The target is a bis(5'-nucleosyl)-tetraphosphatase from Traorella: MEKSCGIILYTNIERKRYYLLIKDERGKIGFPKGHIEKNETELECALRETWEETSIMPDINSKFYKQIQYRLPNGSIKHVVYYLGYFEKQVPTHQQGYEHFEYLLLTYQEAIRALTHDNTKKILLDAESYLNQGWHYSF

The starting binder is a nanobody, numbered sequentially along its chain: QVQLQESGGGLVQAGGSLRLSCAVSGILVSETINYWYRQAPGKQRELVAIIFPKGTEYYADSAKGRFTISRDNTKNTVYLQMDNLKPEDTAVYYCNAIIDRDDYWGQGTQVTVSS

Co-folded model of the target and the binder:
Amino acid sequence: MEKSCGIILYTNIERKRYYLLIKDERGKIGFPKGHIEKNETELECALRETWEETSIMPDINSKFYKQIQYRLPNGSIKHVVYYLGYFEKQVPTHQQGYEHFEYLLLTYQEAIRALTHDNTKKILLDAESYLNQGWHYSF
Amino acid sequence: QVQLQESGGGLVQAGGSLRLSCAVSGILVSETINYWYRQAPGKQRELVAIIFPKGTEYYADSAKGRFTISRDNTKNTVYLQMDNLKPEDTAVYYCNAIIDRDDYWGQGTQVTVSS
């Protein structure tokens, strides 16, 4: 079983919500994420991978937690967990020694079209819905 | 019961130093992600620094080169050493600890930097 952890990053600019997506060298667009390390919690992994890939230190929304599972070609199960994090006035860049990404700061409608995989589109929809209905999902 | 209590704030002249402490009980700081935040009057809360269980440190641009986050696992305490303080560092400083899906906050300590 493989497990990766990531964060859906959002910010507000002039009272409009934007999501930060990353584009890798193969042109795939998604959220920052990476493999969990030994003795690392899911949230520690998510924050570490986000920092390594974007240099962003987000404010975590502890109530948002979503999982994706799918089968890899070798027959093993891949497990990905996502948190939701707010950031402000931070410019994304990669840490030294890590993959260079193109960074996309997009509205919901732009982001939903740009994401490469349907399972990440579903997670973004969940995040957008969660943020739009704050009191409802508080209880 | 989990409790976080900040201390070490106060009034200091510009260019001076302060060391903030966040004493933690009820959880082990060695197993938490610890944040320092600050909030000036009329402004949004601002992230200052993070320390991870493995000891990795991260700093906001406003803090780099002047502030140092650290942890003493035997005293179960997180620190923020603040050097070369400026009037714009005036704020209430909060510590925060995250473990699993729970987060815990201190009450804050006032730092005031005079010209």

The site spans a target helix running through Glu42 to Trp51, nearby loops and strands, and the C-terminal tail. All structures and outcomes here are computed, and none has been measured. The starting nanobody, which has no reliably modelled pose, is the first lead.

## Design 1

Is changing aspartate 103 to arginine likely to improve, impair or maintain binding? It likely impairs it. The edit reverses a charge in CDR3, but neither version settles into a dependable pose, so contacts offer no explanation.

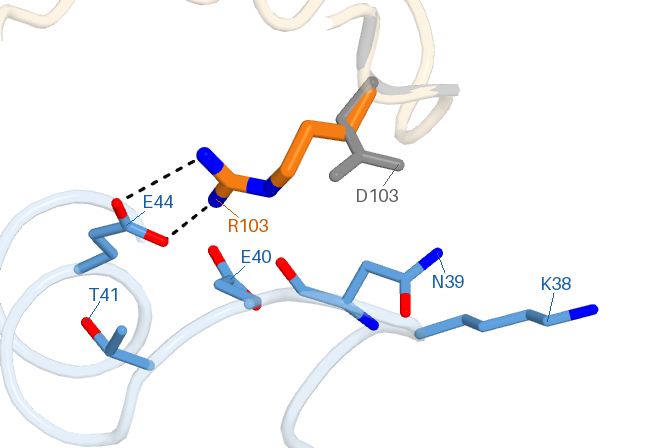
Aspartate 103 to arginine, overlaid near target Lys38 to Thr41 and Glu44, with the old side chain gray, the new one orange and target residues blue. Throughout, dashed lines are the polar contacts of just the one model drawn; the text follows the consensus of the predictions, so the two can differ.

## Design 2

Is binding predicted to be better with isoleucine 50 to arginine, tyrosine 58 to serine and arginine 101 to glutamate? No, worse. Two hydrophobic CDR2 side chains turn polar and a CDR3 charge flips. The pose remains uncertain, and no single edit can be blamed.

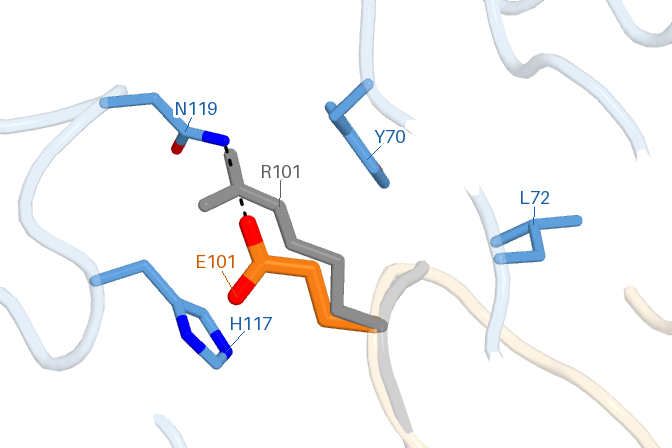
Arginine 101 to glutamate, overlaid near target Tyr70, Leu72, His117 and Asn119.

## Design 3

How does tyrosine 58 to tryptophan affect the computed favourability of binding? It goes up. A credible pose appears, with this CDR2 residue resting against target Trp51 and Met57. The larger ring probably covers more of that hydrophobic patch. This design becomes the current lead.

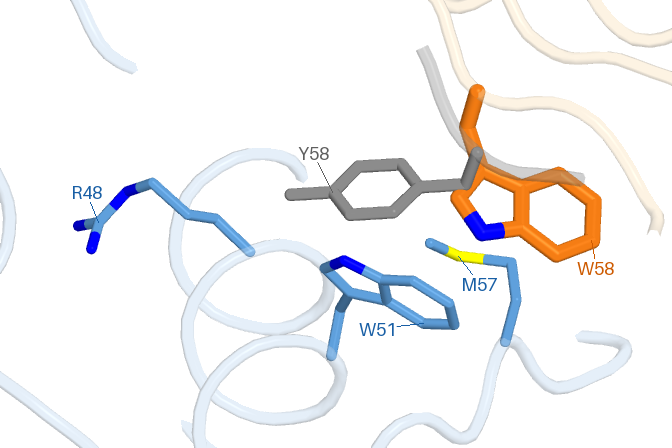
Tyrosine 58 to tryptophan, with target Arg48, Trp51 and Met57.

## Design 4

What is isoleucine 98 to lysine expected to do to binding? It likely impairs it greatly. In the current lead, this CDR3 isoleucine lies against target Leu43, and with lysine the pose becomes unreliable. In this setting, a charge may be costly beside the leucine.

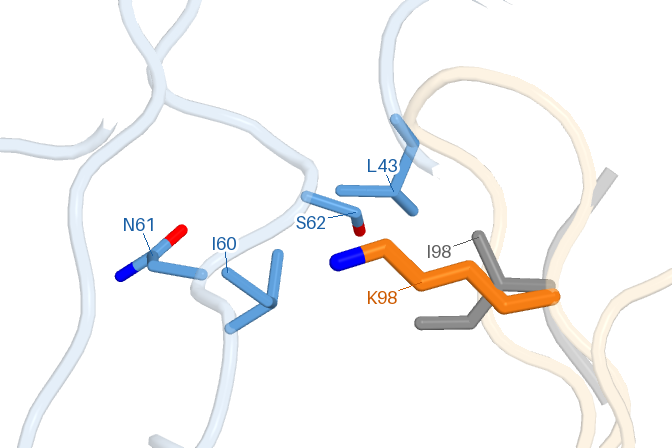
Isoleucine 98 to lysine, overlaid near target Leu43 and Ile60 to Ser62.

## Design 5

Does the modelled binder hold the target better with isoleucine 50 to serine? No, much worse. The CDR2 isoleucine touches target Met57, as binder Trp58 does, and the serine version has no clear pose. A small polar side chain probably leaves the methionine poorly covered.

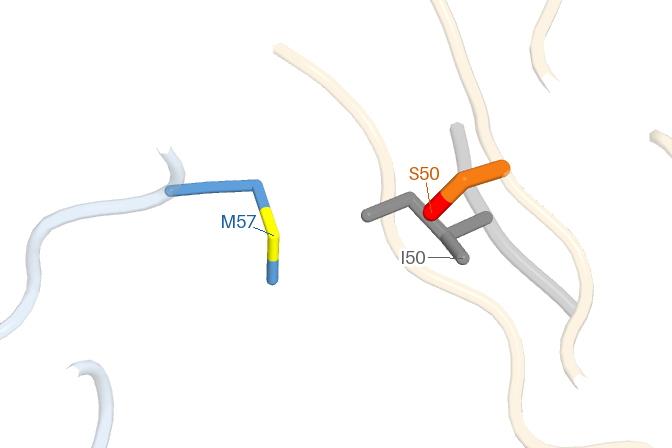
Isoleucine 50 to serine, with target Met57.

## Design 6

How does predicted favourability respond to lysine 54 to tyrosine, tryptophan 58 to methionine and aspartate 103 to tyrosine? It drops sharply, and the pose is lost. The edits remove a salt bridge from binder Lys54 to target Glu37, the ring against target Trp51 and Met57, and an aspartate grazing target Ser62. Their separate costs are unknown.

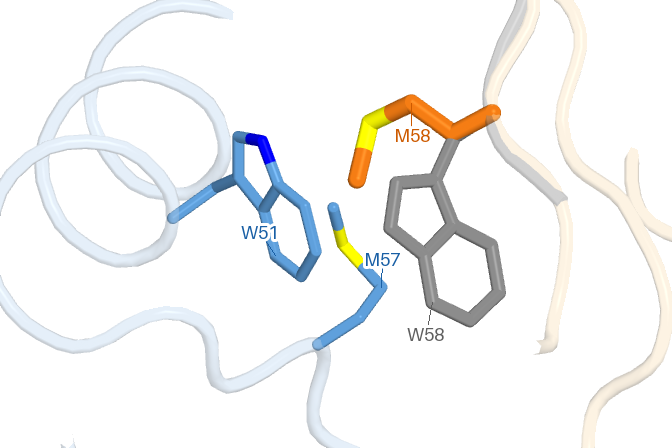
Tryptophan 58 to methionine, overlaid near target Trp51 and Met57.

## Design 7

Should tyrosine 35 to phenylalanine, phenylalanine 52 to leucine and aspartate 103 to tyrosine improve, impair or maintain binding? They likely impair it severely, leaving no trustworthy pose. Binder Tyr35 and Asp103 only brush target Leu47 and Ser62, respectively, while binder Phe52 sits against target Glu44 and Leu47. Losing that ring is a plausible cause, though it is not tested alone.

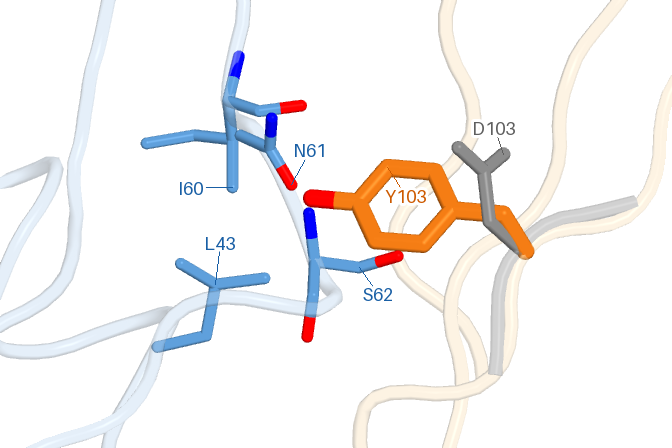
Aspartate 103 to tyrosine, overlaid near target Leu43 and Ile60 to Ser62.

## Design 8

Is the binder predicted to bind better with isoleucine 33 to valine? Yes, much better. This CDR1 residue keeps its contact with target Leu43 but gives up Glu44. Elsewhere, the backbone of binder Lys54 gains a hydrogen bond to target Glu44 and binder Ile98 reaches target Ile60, while binder Arg45 loses its salt bridge to target Asp59. Trimming one carbon may let the loops seat more comfortably. This is now the current lead.

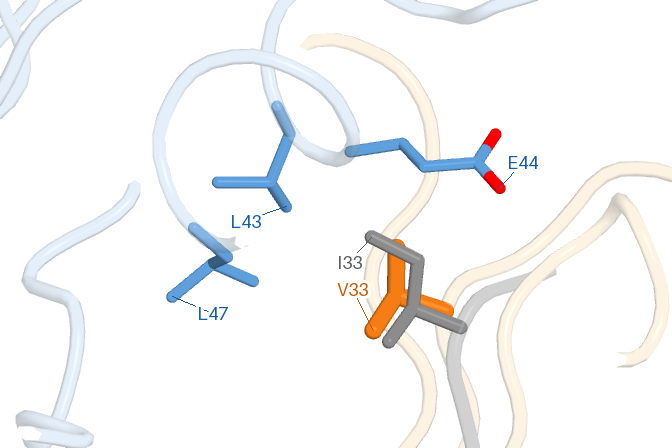
Isoleucine 33 to valine, with target Leu43, Glu44 and Leu47.

## Design 9

With Val33 in the binder, how does isoleucine 98 to lysine affect computed favourability? It falls steeply. The isoleucine now touches both Leu43 and Ile60 of the target, and replacing it again leaves the pose unresolved. Lysine by itself appears a poor substitute at this hydrophobic spot.

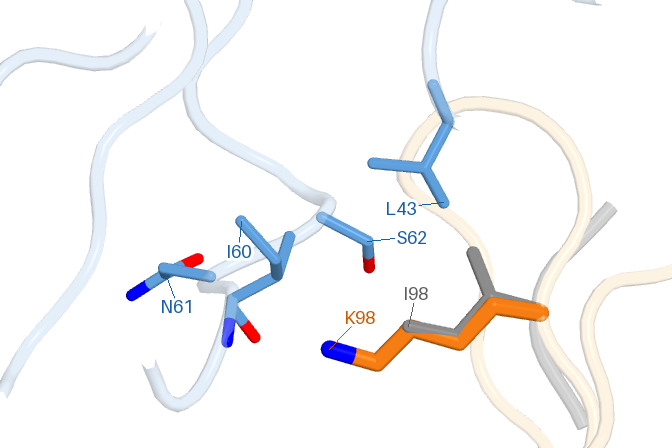
Isoleucine 98 to lysine, overlaid near target Leu43 and Ile60 to Ser62.

## Design 10

What is the likely effect on binding of proline 53 to arginine, isoleucine 98 to lysine and isoleucine 99 to threonine? They likely improve it, and this design becomes the current lead.

In CDR2, binder Pro53 only rests against target Glu44. Arginine adds a salt bridge and a backbone hydrogen bond to that glutamate, touches target Thr41 and hydrogen-bonds to the target's Asn39 backbone. Unlike proline, it has a backbone NH to donate. Binder Lys98 keeps the contacts with target Leu43 and Ile60 and hydrogen-bonds to the Ile60 backbone. Position 99, previously without a steady partner, bonds through its backbone to target Ser62.

Elsewhere, binder Val33 reaches target Glu44, binder Gln44 hydrogen-bonds to target Tyr86, and binder Arg45 regains target Asp59. Binder Lys54 loses its bonds to target Glu37 and Glu44. No one edit can take the credit, but lysine 98 evidently depends on its company.

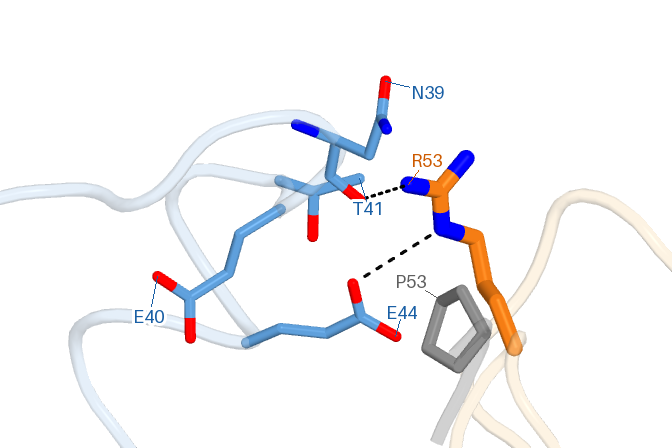
Proline 53 to arginine, with target Asn39, Glu40, Thr41 and Glu44.

## Design 11

Is modelled binding better with aspartate 100 to glutamate? No, worse. The CDR3 aspartate hydrogen-bonds to the backbone of target Glu42 and Leu43, despite the nearby negative charge of Glu42. Glutamate loses both bonds while keeping that repulsion and a backbone bond to target Tyr83. New contacts, its own with target Thr41 and binder Asp103's with the target's Ser62 backbone, do not compensate. The longer side chain probably overshoots the start of the helix.

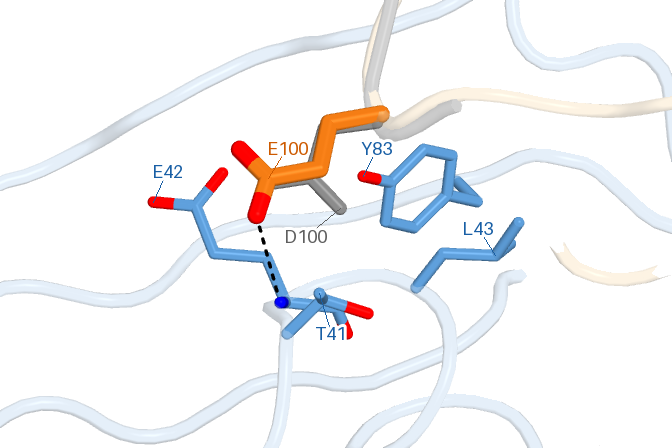
Aspartate 100 to glutamate, with target Thr41, Glu42, Leu43 and Tyr83.

## Design 12

What happens to predicted favourability with valine 33 to glycine? It goes down. Valine touches target Leu43 and Glu44, whereas glycine makes no lasting contact. Since valine also beats isoleucine, this position seems to need a hydrophobic side chain of modest size.

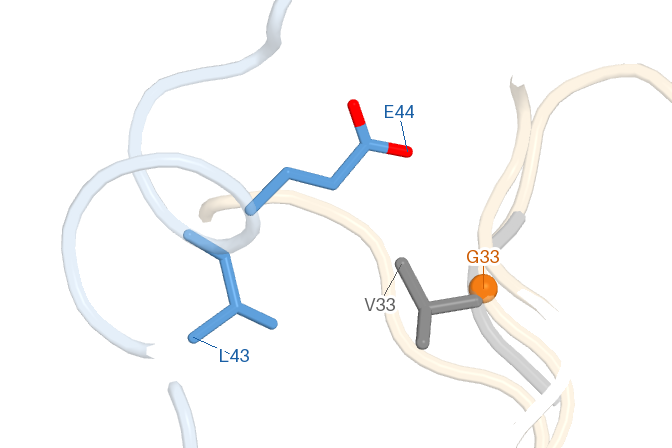
Valine 33 to glycine, with target Leu43 and Glu44.

## Design 13

Would arginine 53 to tyrosine be expected to improve, impair or maintain binding? It likely impairs it heavily. Tyrosine retains the backbone bond and packing with target Glu44, but loses the salt bridge and the contacts with target Asn39 and Thr41. Binder Arg101 gains a hydrogen bond to target Tyr65. These changes alone need not account for so large a drop, and the rigid ring may simply fit badly.

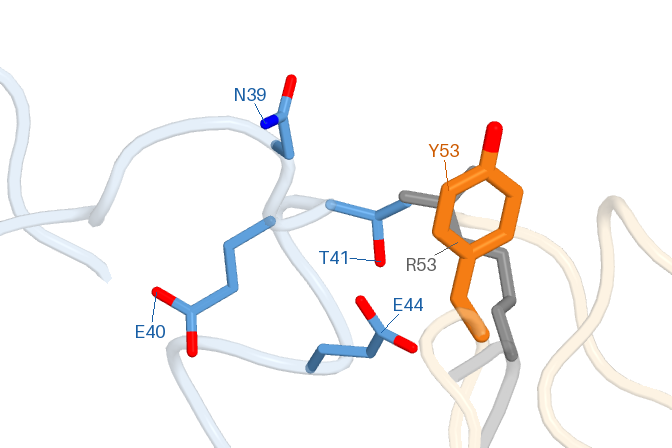
Arginine 53 to tyrosine, with target Asn39, Glu40, Thr41 and Glu44.

## Design 14

Is binding computed to be better with arginine 53 to leucine? No, about the same, so the current lead keeps arginine. Leucine retains and loses the same contacts as tyrosine, which suggests that the salt bridge is dispensable. The contacts do not explain why tyrosine fares so much worse, though shape may matter.

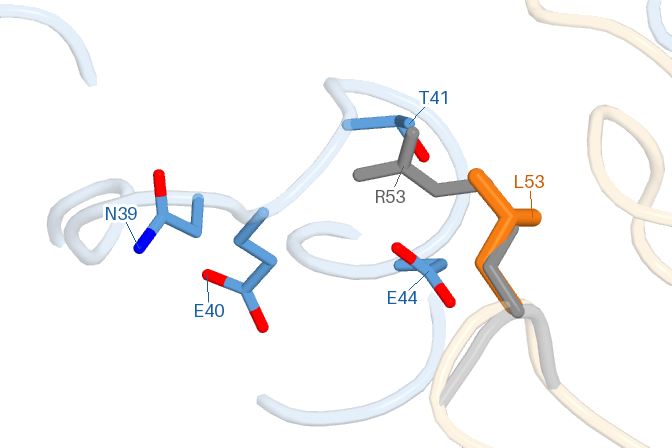
Arginine 53 to leucine, with target Asn39, Glu40, Thr41 and Glu44.

## Design 15

How do arginine 53 to leucine, lysine 54 to glutamine and aspartate 103 to histidine affect modelled favourability? It falls a long way, and no stable pose emerges. Leucine alone is tolerated, which points to the other edits or the combination. Yet binder Lys54 only skims target Glu44, and binder Asp103 the target's Ile60 to Lys63 loop, so direct contacts explain little.

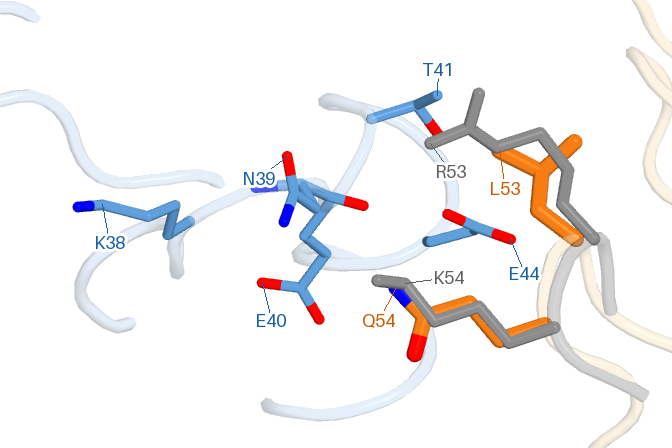
Arginine 53 to leucine and lysine 54 to glutamine, overlaid near target Lys38 to Thr41 and Glu44.

## Design 16

How is binding likely to fare with lysine 54 to serine, aspartate 100 to valine and arginine 101 to leucine? It is likely much impaired, with no convincing pose. Valine cannot make the aspartate's side-chain hydrogen bonds to the backbone of target Glu42 and Leu43. The arginine lying against target Tyr65 also goes, as does the lysine brushing target Glu44. Design 11 makes position 100 a suspect, but the edits are not separated.

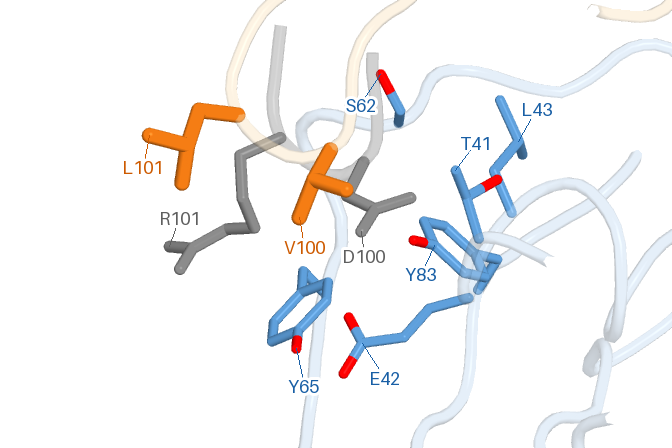
Aspartate 100 to valine and arginine 101 to leucine, overlaid near target Thr41 to Leu43, Ser62, Tyr65 and Tyr83.

## Design 17

Does aspartate 102 to glutamate give better predicted binding? No, about the same, and the current lead stands. A backbone hydrogen bond from this CDR3 residue to target Ser62 fades to a light touch, suggesting that the bond contributes little.

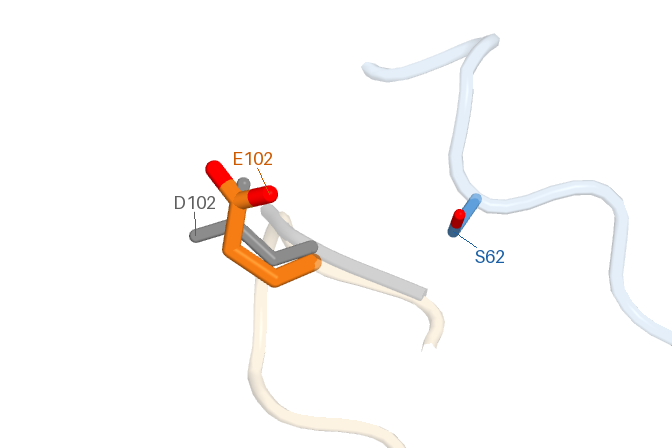
Aspartate 102 to glutamate, with target Ser62.

## What the target wants

The best overall is design 10: QVQLQESGGGLVQAGGSLRLSCAVSGILVSETVNYWYRQAPGKQRELVAIIFRKGTEWYADSAKGRFTISRDNTKNTVYLQMDNLKPEDTAVYYCNAKTDRDDYWGQGTQVTVSS

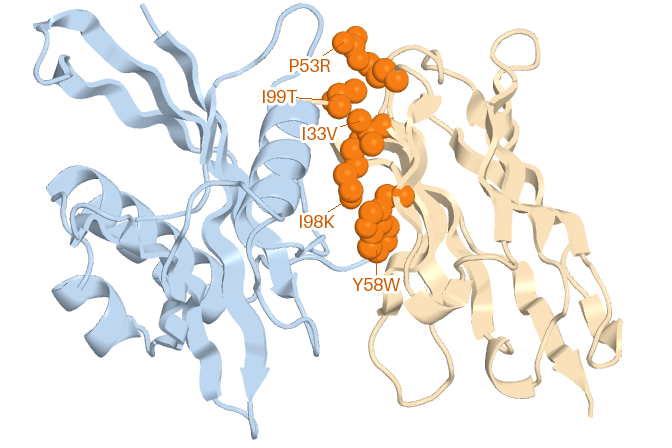
The final complex, with the target pale blue, the binder pale orange and side chains that differ from the start as orange spheres.

It carries Val33, Arg53, Trp58, Lys98 and Thr99, has a confidently modelled interface, and is predicted to bind far better than the start.

The predictions favor hydrophobic cover for the target helix and Met57. That means a large aromatic at binder position 58 against target Trp51 and Met57, isoleucine at 50 against the same methionine, and valine at 33 against target Leu43. Binder Phe52, on target Glu44 and Leu47, also looks worth keeping.

Among polar contacts, they favor a short aspartate at binder position 100 to bond with the backbone of target Glu42 and Leu43. Position 53 accepts arginine or leucine beside target Glu44, and 102 accepts either acidic residue. Lysine at 98 is favored only alongside Arg53 and Thr99. The binder's framework adds contacts that no edit tests: Tyr37 and Arg45 with target Asp59, Gln44 with target Tyr86, Leu47 with target Met57, and Arg45, Tyr94 and Trp105 with target Phe139.

In the binder, the predictions argue against glycine at 33, serine at 50, tyrosine at 53, glutamate at 100 and lysine at 98 on its own. Every design that replaces Asp103 also fares worse, although only arginine is tried there alone.